# Fitting a minibinder to an acidic face of a bacterial ABM domain

How do you get a grip on a surface where greasy side chains are surrounded by negative charge? Nonpolar groups are best buried, but covering a carboxylate strips away its water, and something has to make up for that. This was the problem posed by our target, a bacterial ABM domain-containing protein. The binding effects you will hear about were all predicted from modelled structures, and none was measured.

Here is the target sequence: MIGAVTVSRFEIPVGKDREYEEMLRSFGDEVADDKGFVATSVWQDIDSPHKFMRVTAFRDFDSLFSSYDEMVASGFLEAAVEKWGIAPDVMRVEPVARHGVGVEQFRTHDVMSLSIRAMEPGYGDEWIEKMKYNFEEVSVLPGMEGWFIGRSDEVEDEIVGMVSWDTEEACRRTIPDSVHYDIRVFRRYR

And here is the 63-residue minibinder we started from: MKGMTPEEQIEAMEDPDARAYARELYEKYADQGVPARILIRMAKNDPQFKGNKEVLAFLVRLL

On the target, a helix presented Leu77 and Val81 beside Glu78 and Glu82. A loop carrying Ala87 led into a strand with Asp89 and Val90, and Glu154 and Glu158 added more acid. The binder's third helix lay against Ala87 and that strand, while its fourth faced the target's helix.

A script chose the swaps, all of them in the binder. Each mutant was compared with the parent sequence, meaning the best design up to that point.

## K44N/G51H

K44N/G51H scored above the starting design and became the parent sequence. In the binder's third helix, Asn44 kept the hydrogen bond that lysine had made to the target's Ala87 backbone. Loop position 51 had no steady partner as either glycine or histidine, and the binder's Leu63 loosened its contact with the target's Leu77. These contacts did not explain the gain.

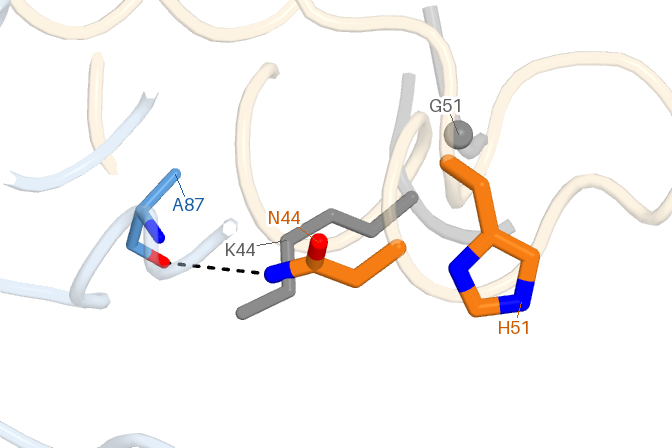
K44N/G51H near target Ala87, with old side chains in gray, new ones in orange and target residues in blue. Only one of the repeated predictions is pictured each time, with dashes for its possible hydrogen bonds; some don't hold up in repeat predictions, and the text doesn't count them.

## K53L/L56F

With K53L/L56F came a predicted loss. In the parent's fourth helix, Lys53 had rested against the target's Val81 and Glu82 and hydrogen-bonded to the Glu82 backbone, while Leu56 met Val81 and Ala87. The mutant could not be placed reliably on the target. Losing a charge beside a glutamate may have hurt, as may the bulkier ring.

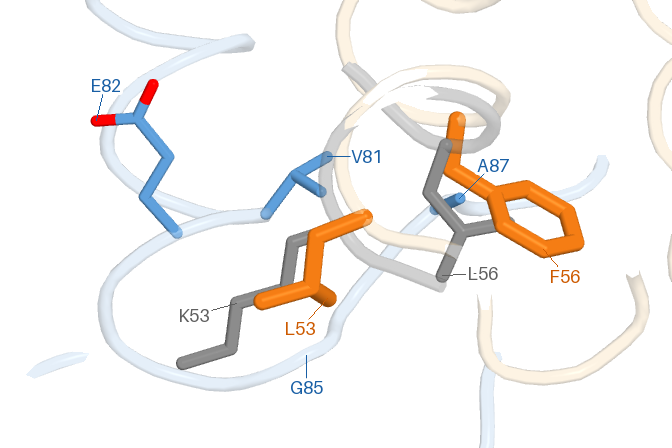
K53L/L56F with target Val81, Glu82, Gly85 and Ala87.

## P35V/L56I

P35V/L56I scored far below the parent sequence. The binder's Pro35, in a loop, had touched the target's Glu154, and Leu56 had covered Val81 and Ala87. No trustworthy complex emerged. Isoleucine is as greasy as leucine but branches closer to the backbone, so shape was one suspect and the loss of proline's stiffness another.

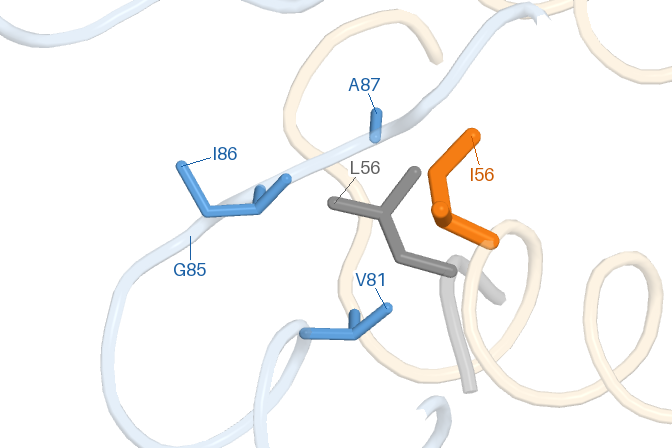
L56I with target Val81, Gly85, Ile86 and Ala87.

## L56T

On its own, L56T was predicted to bind far worse, so here we could pin the result on one position. The binding mode became uncertain, but threonine is shorter and more polar than leucine, and presumably made a poor partner for the target's nonpolar Val81 and Ala87.

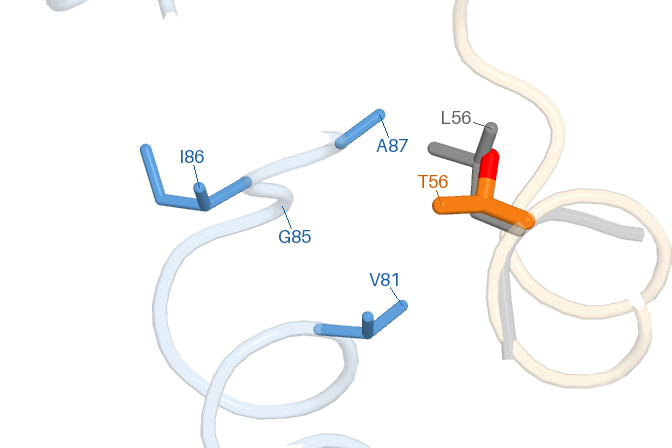
L56T with target Val81, Gly85, Ile86 and Ala87.

## L56V/L63I

L56V/L63I came out far behind in the prediction, again without a dependable placement. The binder's terminal Leu63 had only grazed the target's Val72, Leu77, Pro88 and Val90. That made the shorter reach of Val56 toward Val81 and Ala87 the likelier cause, though the two swaps were not separated.

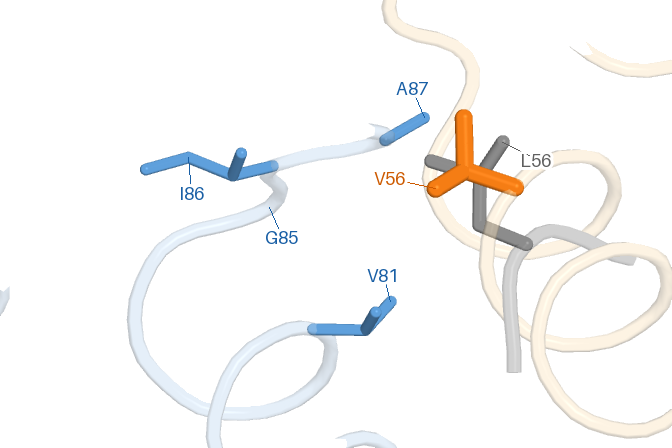
L56V with target Val81, Gly85, Ile86 and Ala87.

## L56V/A57G

The prediction put L56V/A57G behind the parent sequence and left its position on the target unresolved. Besides shortening residue 56, this mutant removed the methyl group of the binder's Ala57, which had brushed the target's Glu78 and Val81. Glycine also tends to loosen a helix, so both swaps could have weakened this face.

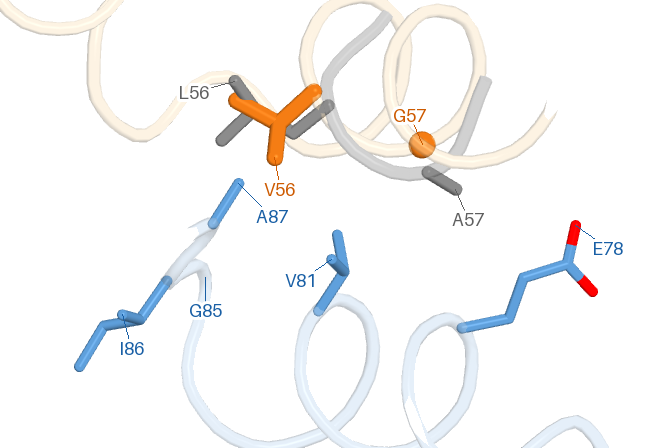
L56V/A57G with target Glu78, Val81, Gly85, Ile86 and Ala87.

## R37Y/L56W

R37Y/L56W brought a large predicted loss. In the binder's third helix, Arg37 had lain along the target's Asp89, Val90 and Met91 and formed salt bridges with Glu154 and Glu158, though it also sat near the like-charged Arg9. Tyrosine gave up the charge, and tryptophan may have overfilled leucine's place at Val81 and Ala87. With no credible complex, neither idea could be checked.

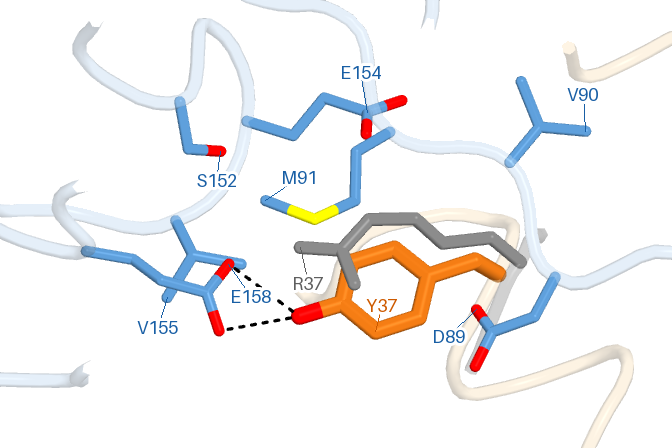
R37Y with target Asp89, Val90, Met91, Glu154 and Glu158.

## R37M/N44K

R37M/N44K scored below the parent sequence. Met37 traded arginine's salt bridges for contacts with the target's Tyr68, Val90, Arg92 and Glu154. The restored Lys44 kept the bond to the Ala87 backbone and also touched Asp89. Since this undid part of an earlier gain, the loss could not be laid on methionine alone.

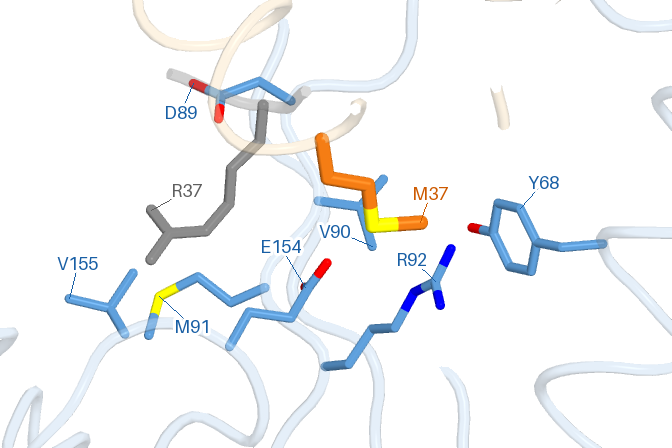
R37M with target Tyr68, Val90, Arg92 and Glu154.

## I40Y

A large predicted loss followed the single swap I40Y. From the third helix, the binder's Ile40 had sat against the target's Ala87. The mutant had no reliable fit, and my inference is that this spot suited a compact hydrocarbon better than a long ring with a polar tip.

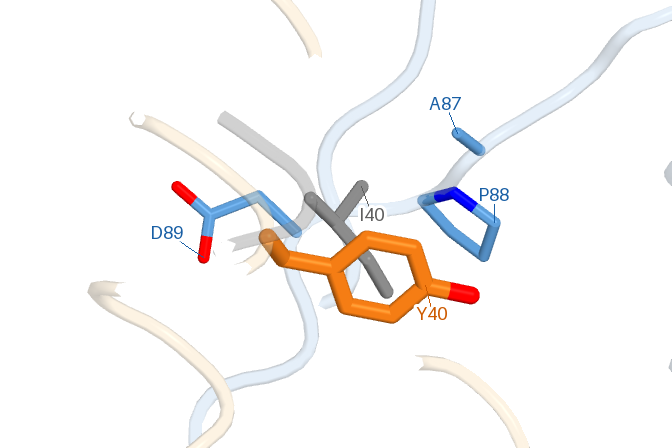
I40Y with target Ala87, Pro88 and Asp89.

## I40L/K53Y

I40L/K53Y was predicted to bind worse, and its placement also stayed in doubt. Leucine changed the branching of the side chain facing the target's Ala87, while tyrosine replaced the flexible, charged Lys53 beside Val81 and Glu82. Either change could have been responsible.

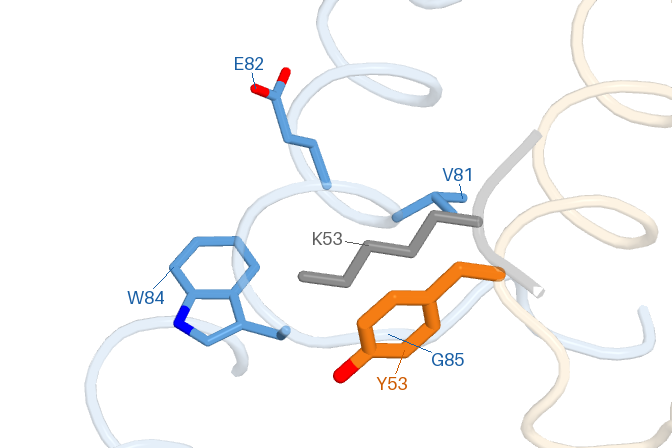
K53Y with target Val81, Glu82, Trp84 and Gly85.

## P35Y/R37H

P35Y/R37H scored about level with the parent sequence, which stayed in place. Where proline had merely touched the target's Glu154, Tyr35 hydrogen-bonded to its backbone and also reached Val155. His37 met Val90 and made its own hydrogen bond to Glu154. The new contacts apparently offset whatever arginine's salt bridges had been worth.

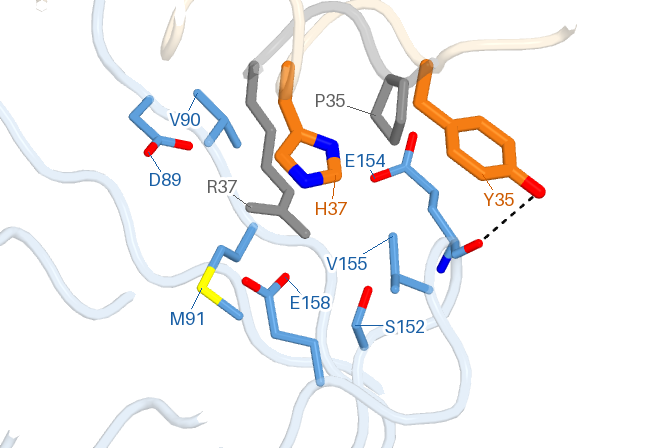
P35Y/R37H with target Val90, Glu154 and Val155.

## R37F

R37F left the prediction essentially unchanged and was not kept. Phe37 lay against the target's Tyr68, Val90, Arg92 and Glu154. Elsewhere, the binder's Lys50 gained a salt bridge to Glu11, Lys53 reached Gly85 and Leu63 reached Val72, while Pro35 left Glu154 and Val60 left Ala87. So even among all these acids, position 37 did not seem to need a positive charge.

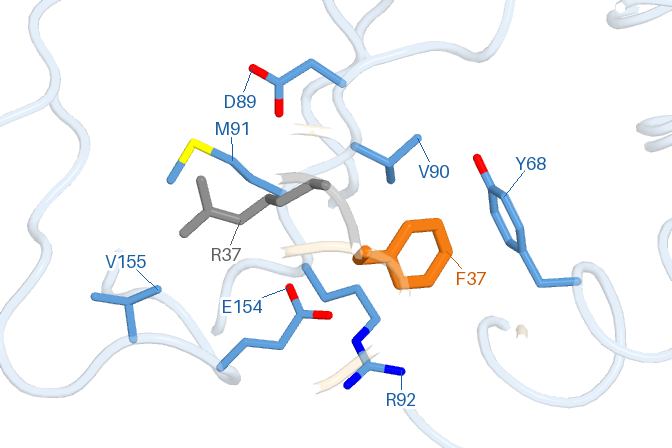
R37F with target Tyr68, Val90, Arg92 and Glu154.

## R41L

R41L also scored about even, leaving the parent sequence as it was. In the third helix, the binder's Arg41 had paired with the target's Asp89 while sitting near Arg9. Leu41 only skimmed Asp89, and the bridge from the binder's Arg37 to Glu154 disappeared. Perhaps relief from repulsion balanced the lost attraction.

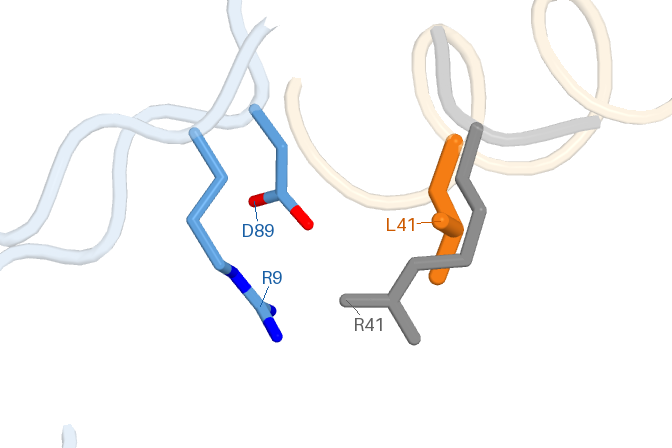
R41L with target Arg9 and Asp89.

## P35S/R37Q

P35S/R37Q came out far ahead in the prediction and became the parent sequence. Ser35 hydrogen-bonded to the target's Glu154. Gln37 lay against Val90 and bonded to its backbone, with no charge to repel Arg9. The binder's Ile38 now touched Glu154 and Lys50 formed a salt bridge with Glu11, although Lys53 drew away from Val81, and Val60 from both Val81 and Ala87. Well-placed neutral hydrogen bonds may have suited this mixed patch better than a charge did, but the credit belonged to the pair.

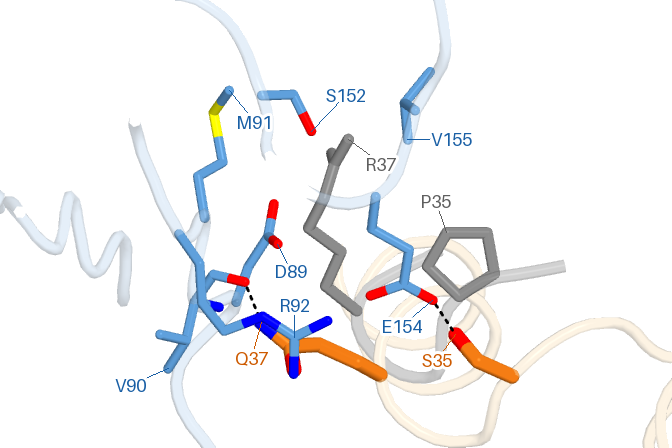
P35S/R37Q with target Asp89, Val90, Met91 and Glu154.

## K53M/V60I

Against this new parent, K53M/V60I scored far lower. Met53 still touched the target's Glu82 and Gly85 but lacked lysine's bond to the Glu82 backbone. Further along the fourth helix, Ile60 kept valine's contacts with Leu77 and Glu78 and added Ala87. Meanwhile, the binder lost contacts from Lys50 to Glu11 and from Leu56 to Ile86, along with a hydrogen bond that His51 had by then formed to the Gly85 backbone. Either swap might have unsettled that region.

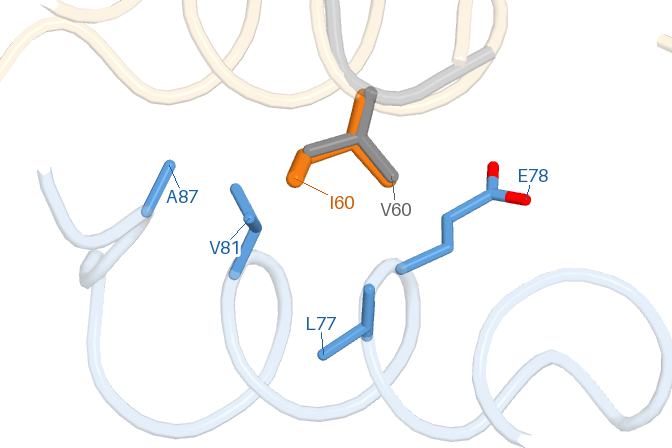
V60I with target Leu77, Glu78, Val81 and Ala87.

## A57L

A57L gave a predicted gain and was carried forward. Alanine had scarcely reached the target's Val81, whereas leucine spread across Glu78, Val81 and Glu82. Glutamates have nonpolar stems, and leucine probably used these along with the valine. The binder's Gln37 also gained a hydrogen bond to Tyr68, His51 met Pro13 and Lys53 returned to Val81, while Ile38 left Glu154.

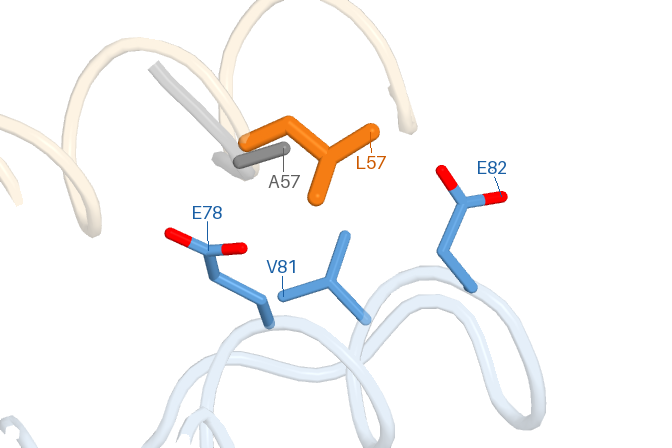
A57L with target Glu78, Val81 and Glu82.

## K53G/R61Q

K53G/R61Q was predicted to bind far worse than the parent sequence. Gly53 hardly met the target's Val81 and lost lysine's hold on Glu82 and Gly85. Gln61, in the same helix, still touched Glu78 but could not form arginine's salt bridge. The binder's Lys50 also lost contact with Glu11, and His51 with Pro13 and Gly85. Removing two positive charges from beside an acidic helix plausibly hurt, as did putting glycine in the binder's own helix.

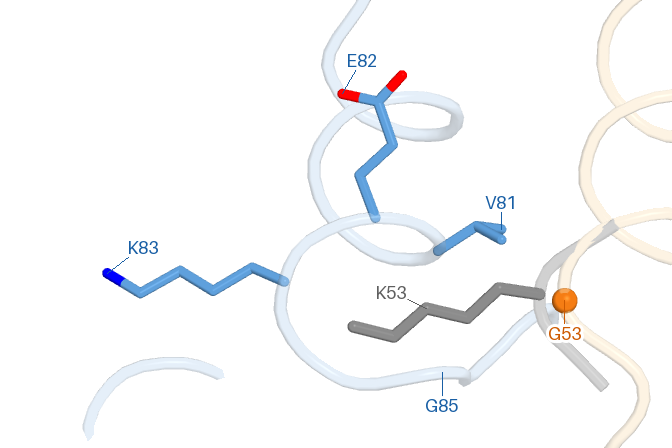
K53G with target Val81, Glu82, Lys83 and Gly85.

## The resulting design

The best design carried P35S/R37Q/K44N/G51H/A57L. It scored far above the start, and its interface was predicted with confidence.

Its sequence was: MKGMTPEEQIEAMEDPDARAYARELYEKYADQGVSAQILIRMANNDPQFKHNKEVLLFLVRLL

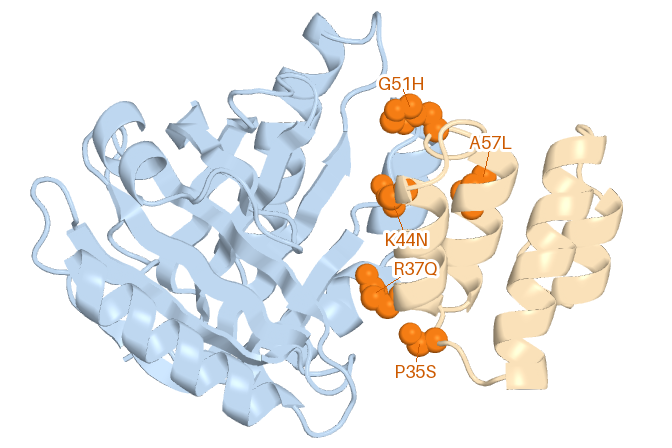
The whole final complex, with the target in pale blue, the binder in pale orange and side chains that differ from the start as orange spheres.

## What this target wants from a binder

The predictions favored an aliphatic centre: the binder's Ile40 against the target's Ala87, Leu56 against Val81, Ile86 and Ala87, Leu57 across Val81 and its flanking glutamates, and Val60 against Leu77. Every mutant that replaced Leu56 or Ile40 fell behind, though only L56T and I40Y were tested alone. Position 57, by contrast, had room to grow.

Around that centre, they favored hydrogen bonding: Ser35 to the target's Glu154, Gln37 to Tyr68, and Asn44 and His51 to the backbone at Ala87 and Gly85. These residues arrived in pairs, so their individual worth remained open.

Positive charge looked useful only in places. The binder kept Lys50 by the target's Glu11, Lys53 by Glu82 and Arg61 by Glu78, and all mutants lacking Lys53 scored lower, always with a second swap present. Near the target's Arg9, either Arg37 or Arg41 could go at little predicted cost.

So the predictions would have you avoid reshaping positions 40 and 56, stripping the charges from the fourth helix, or assuming that every acid on this target needs a salt bridge.